The target is the hydrogenase expression/formation protein HupJ from Hyphomicrobiales.

Target sequence: MSAATIGERLASIYRAIAEGAMRGMPICNPDLEVQAVGFRGHAGHAIGVVVTPWFMNIVLAEVAGGPALPPARLGDVRAVSLPAGRIEVTVGELDGFGRLDAASLFSPMFGFADPAATYQTAAAAMAALFKPDGYDVPPPARDRRALLFGRGSSAP

Starting minibinder: KKELYLLISLFKEQNGKEARMTKLFNVKSFTLDILDDFIEEFKEYLEDEGFENVDNYEIDMFLVEKDR

Co-folded model of the target and the binder:
Amino acid sequence: MSAATIGERLASIYRAIAEGAMRGMPICNPDLEVQAVGFRGHAGHAIGVVVTPWFMNIVLAEVAGGPALPPARLGDVRAVSLPAGRIEVTVGELDGFGRLDAASLFSPMFGFADPAATYQTAAAAMAALFKPDGYDVPPPARDRRALLFGRGSSAP
Amino acid sequence: KKELYLLISLFKEQNGKEARMTKLFNVKSFTLDILDDFIEEFKEYLEDEGFENVDNYEIDMFLVEKDR
């Protein structure tokens, strides 16, 4: 419904940040671009992946006319239930957008060669999070990379 | 007057034991040297707490805007 519009708004904001405050920063992979991937509705909120030159994050946002996210302070960690299991998100806010909760998938992004690789990974992450047939109790939030990409993924 | 920060969390889990350090870095003054200092602090903490393979840890990164 409005989840795809939320993803487009977030991508627009992150592109402005990439061209401004984060432009040319050494933590940025210059071969990557901002992408919004797999945004859909869940429990009345929008959820998807935002890819940037410096991180790939699952994000959770309010939609107009839908329920609010639970009250919290910036930096608070809270659990969110998804079809594949629970993940931890960190509460945040962006000027011009509002409340934005996020879970880190990759930081930094130097292991990705190009936008096609980041898109494929983000899409696979969303597909895995919404896989309906898992009865296994998911590991704590730190295992989300293993869920999506197998053991042995590590930041350099 | 909101400013943009990197919220960086360093995390390691080993045999059911967890360690986490989180720090805000103003983007205007962020450098890889400042990040390296934070990482070395975390590695020292891991050693003190008896973790093995302290070079294996996770970096979680978020952007937040807040009043200075």

All structures and outcomes here are computed predictions, not measurements, and real binding may differ.

The first trial is M61Y. The binder's M61, on its third strand, lies against target I27, W54, F55 and S107, and its backbone hydrogen-bonds to N57 and S107. Judged against the starting design, the swap greatly diminishes predicted binding. The variant cannot be placed reliably, probably because a rigid ring does not fit where methionine does.

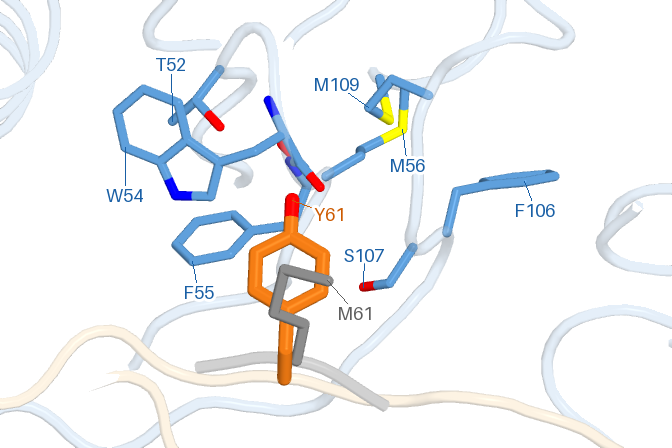
M61Y overlaid on the earlier pose, with the old side chain gray, the new one orange, and target residues including W54, F55 and S107 blue. The close-ups each come from a single predicted structure, whose polar contacts are dashed; the description keeps to bonds found in a majority of the models.

L63V changes a leucine on the same strand, nestled among target Y14, I17, W54 and F55. Afterward, the expected affinity is far lower. No convincing complex emerges; valine may be too short to fill this hydrophobic pocket.

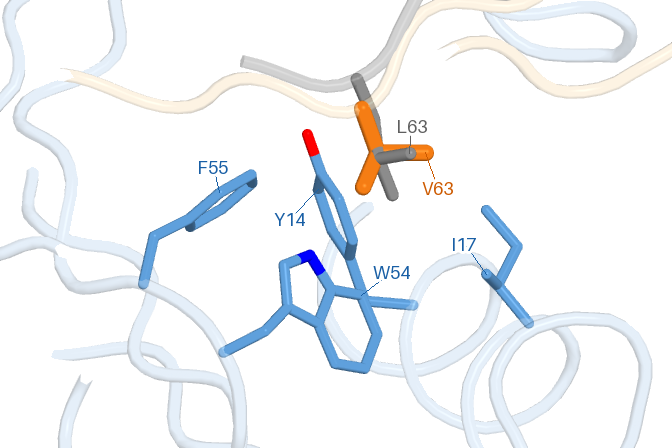
L63V overlaid on the earlier pose, with target Y14, I17, W54 and F55.

L63I offers the same pocket an isomer of leucine. The predicted call is much worse. Placement is again uncertain, suggesting that where the side chain branches matters as well as its volume.

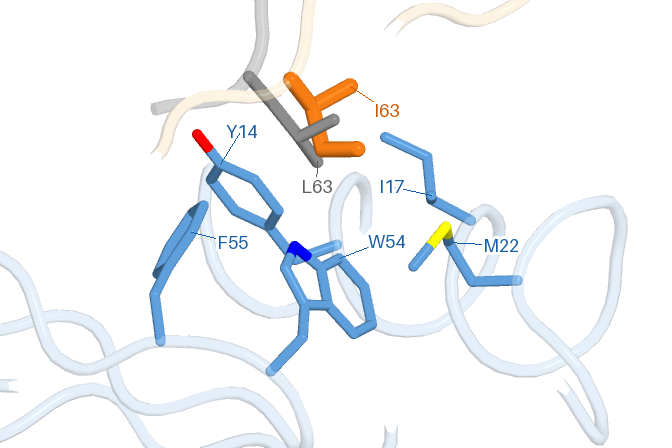
L63I with target Y14, I17, M22, W54 and F55.

I59Y replaces a binder residue that only grazes target S104 and S107. Per the model, binding moves sharply downward. The tyrosine meets target S107 and P108, but backbone hydrogen bonds from binder M61 to S107 and binder E65 to E93 disappear. The ring may lever the strand out of position.

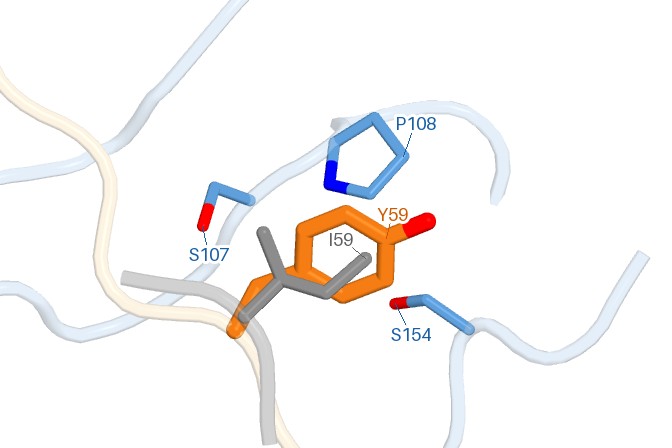
I59Y with target S107 and P108.

F11R, on the binder's first strand, removes a ring resting against target R142. The predicted outcome is a gain of affinity, and this becomes the working design. The arginine finds no lasting partner, the binder shifts, and its D60 loses a salt bridge to target R144. These contacts do not explain the gain, though the new pose might.

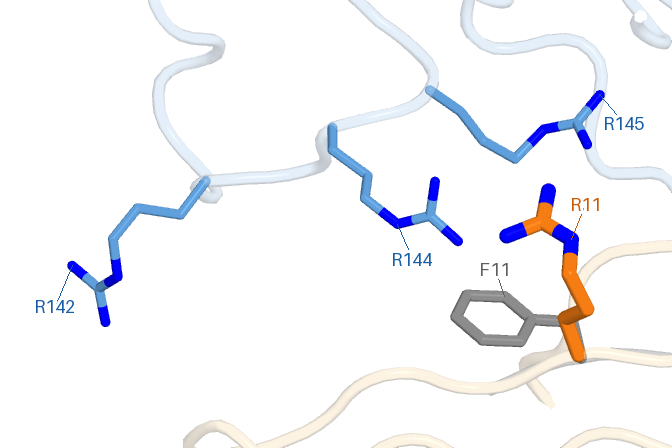
F11R with target R142, R144 and R145.

R11Y turns that unpartnered arginine back into an aromatic residue. Against the working design, it weakens predicted binding, so R11 stays. Tyrosine leans on target R142 as phenylalanine did, hinting that a ring here encourages a less favorable arrangement.

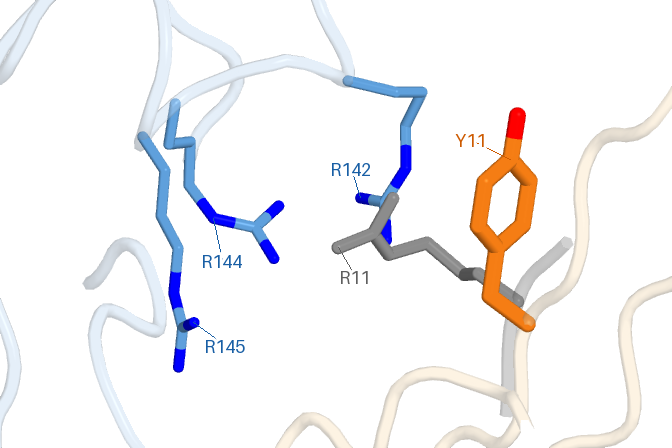
R11Y with target R142, R144 and R145.

L63Y puts a larger residue in the leucine's place among target Y14, I17, W54 and F55. After the swap, computed affinity is far lower. No dependable pose is found, and the pocket seems as intolerant of a bulky phenol as of beta branching.

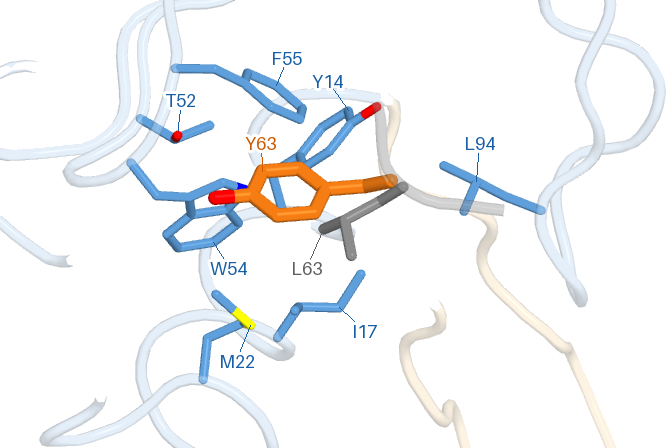
L63Y overlaid on the earlier pose, with target Y14, I17, W54 and F55.

M61Q substitutes a similarly sized side chain for the methionine, now touching target I27, F55 and S107. The model's call is much worse. The binder has no well-defined position, plausibly because a polar amide is costly to bury in these greasy surroundings.

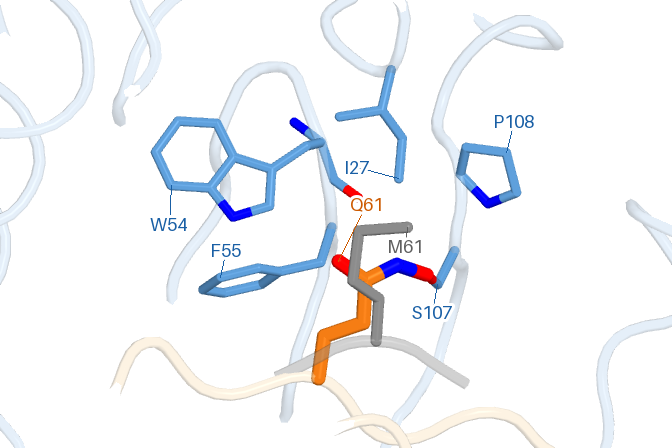
M61Q with target I27, W54, F55 and S107.

V64I adds a carbon to a binder residue touching target L74. Modelled binding moves neither up nor down appreciably, and valine stays. Isoleucine keeps L74 and also reaches target G92, apparently too marginal a contact to matter.

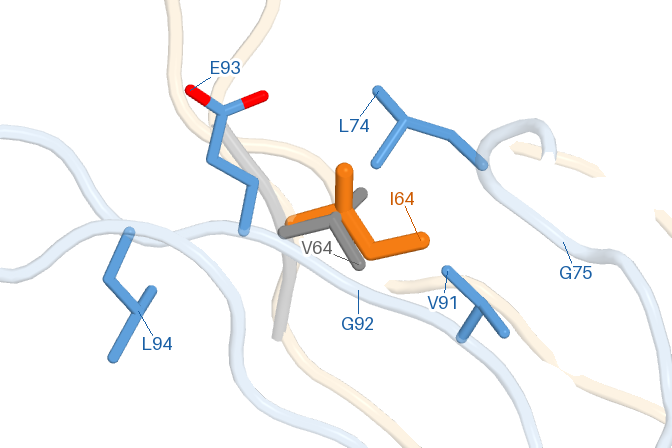
V64I with target L74 and G92.

R20N replaces a second-strand arginine that forms a salt bridge with target E88. The prediction is a large loss of affinity. Asparagine holds no contact, and despite new contacts elsewhere, the backbone bond between binder E65 and target E93 goes too. The long, charged side chain probably helps keep the binder aligned.

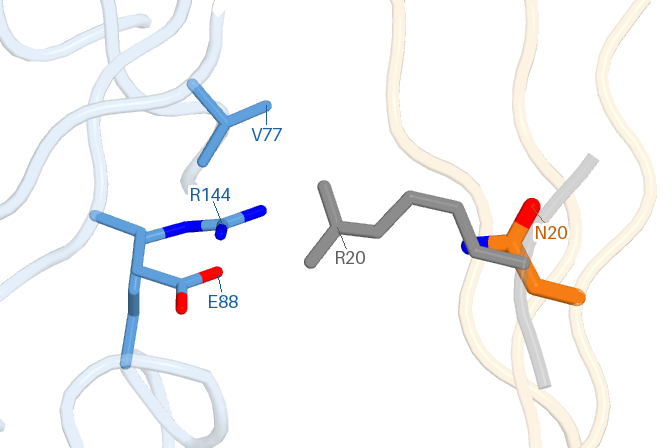
R20N with target V77, E88 and R144.

E18R reverses the charge of a nearby binder residue with no persistent target contact. Compared with the working design, predicted binding is essentially unchanged, and the swap is dropped. The arginine is equally unengaged, which likely explains the indifference.

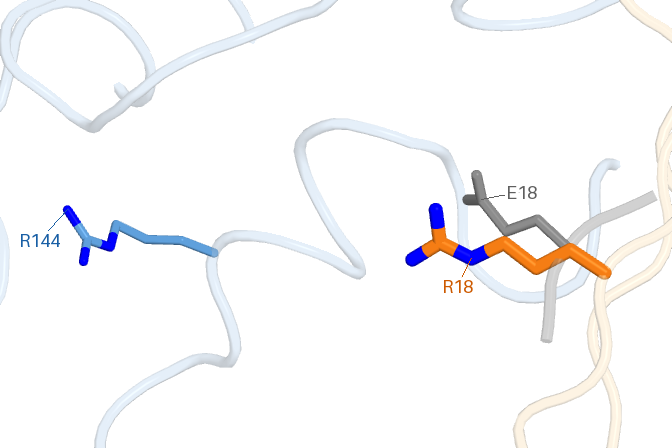
E18R with target R144.

E58D shortens a third-strand glutamate that at this point has no stable partner. The expected affinity is about the same, so E58 remains. Aspartate touches target P140 with no evident benefit.

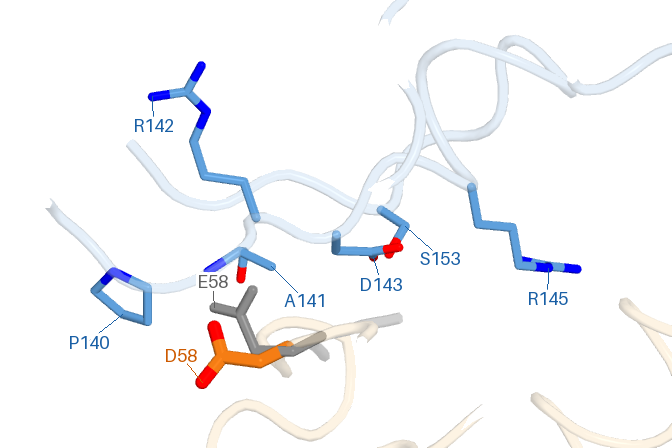
E58D with target P140, R142 and R145.

E65N alters a binder glutamate that pairs backbone to backbone with target E93, touches L94 and D95, and hydrogen-bonds to the D95 backbone, with the two acids close together. The predicted call is better, and N65 joins R11 in the working design. Asparagine keeps those contacts and adds a hydrogen bond to D95, so the gain likely comes from trading repulsion for a donor. Elsewhere, binder L63 picks up target M22, while binder M61 lets go of I27 and F55.

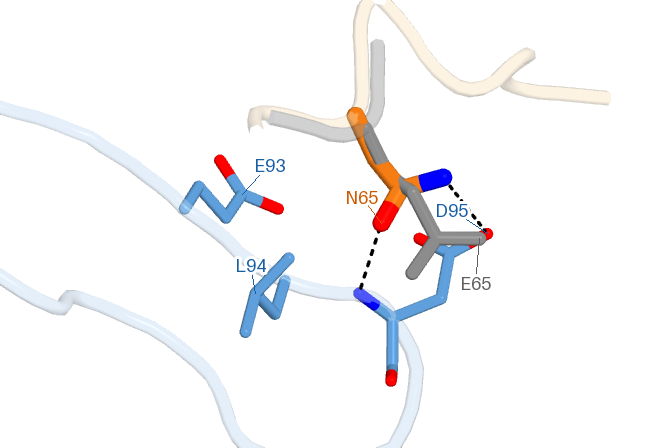
E65N with target E93, L94 and D95.

D60G deletes a binder side chain lying against target S104. Per the model, binding stays roughly level, and D60 is retained. Glycine only brushes target S104 and S107, suggesting that the aspartate contributes little.

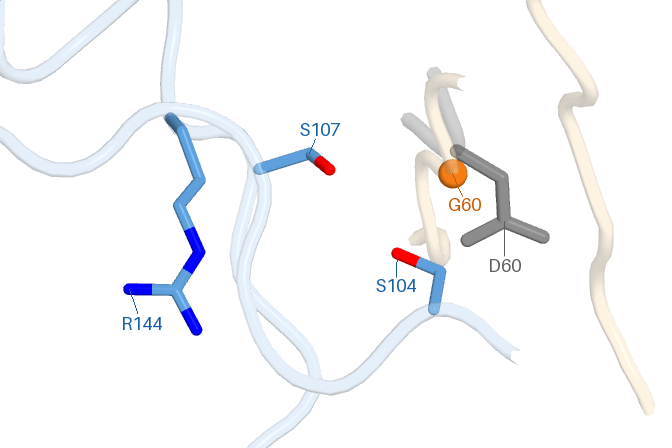
D60G with target S104, S107 and R144.

M61Y returns in the new background, where methionine touches target S107 and keeps its backbone bonds to N57 and S107. The predicted outcome is a steep loss of affinity. This time tyrosine is placed, retaining those bonds and meeting target I27, S107 and P108, but binder L7 loses target T90 and binder F62 loses S104. Accommodating the ring seems to disturb the surrounding fit.

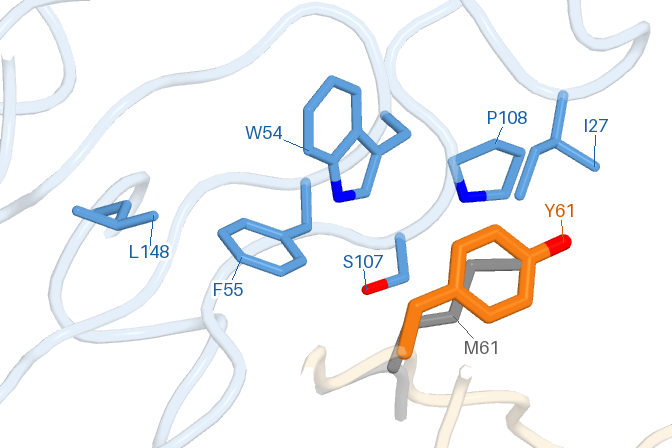
M61Y with target I27, W54, F55, S107 and P108.

N65L puts a hydrocarbon in place of the asparagine bonded to target E93 and D95. Relative to the working design, it greatly reduces predicted binding. Leucine still touches D95, but the hydrogen bonds vanish, as does the salt bridge from binder K2 to target E93. This acidic edge appears to need a polar partner.

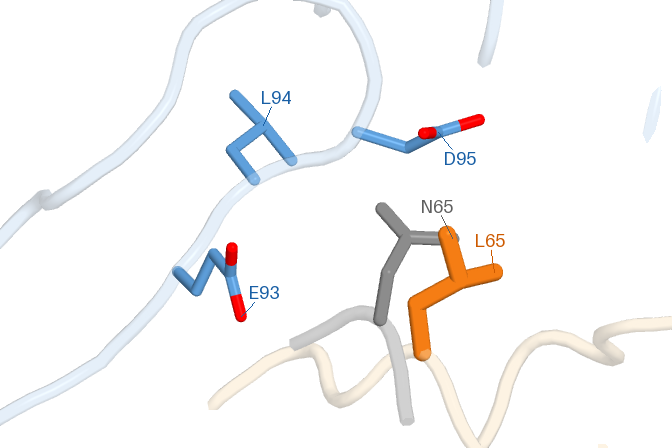
N65L with target E93, L94 and D95.

L24Y enlarges a second-strand residue with no regular hold on the target. Afterward, computed affinity is about the same, and the swap is not kept. Tyrosine reaches target L74 while binder L7 loses target T90, so the effects may cancel.

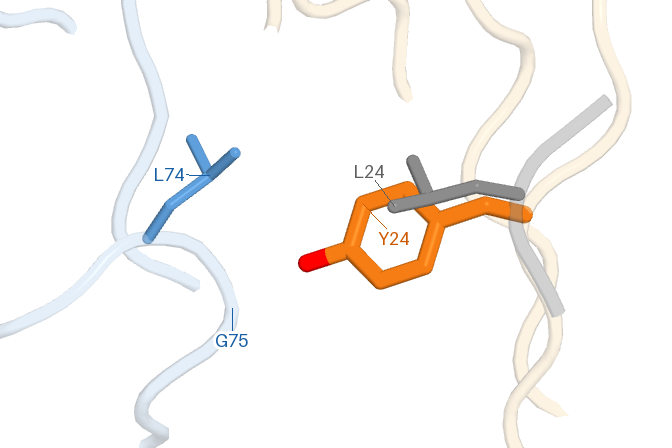
L24Y with target L74 and G75.

The best design overall carries F11R and E65N, and is predicted to bind far better than the start, with a confidently modelled interface.

Final sequence: KKELYLLISLRKEQNGKEARMTKLFNVKSFTLDILDDFIEEFKEYLEDEGFENVDNYEIDMFLVNKDR

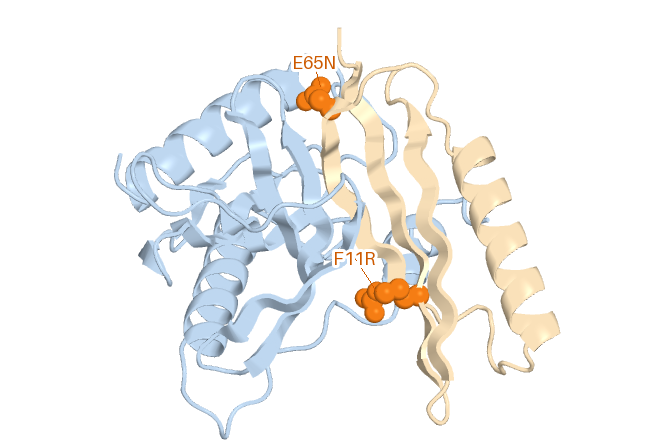
The final complex, with the target pale blue, the binder pale orange, and the side chains from F11R and E65N as orange spheres.

For HupJ, the predictions favor an interface carried by the binder's third strand. They prefer flexible, nonpolar methionine at 61 over tyrosine or glutamine, and leucine at 63 over valine, isoleucine or tyrosine in the pocket of target Y14, I17, W54 and F55. Position 65 does best with asparagine, a neutral hydrogen-bond donor beside target D95, with its backbone paired to E93. Off that strand, they favor arginine at 20 facing target E88, and arginine over an aromatic ring at 11, for less clear reasons. Binder F62, V27, F30 and L32 add hydrophobic contacts, though no trial tests them.

The predictions argue against bulky rings at 59, 61 and 63, an acid or leucine at 65, and changes that cost the strand its backbone hydrogen bonds. The swaps tried at 18, 24, 58, 60 and 64 make little difference, even when they add a contact. What the model favors is keeping the hydrophobic anchors' fit while giving the target's acidic residues complementary partners.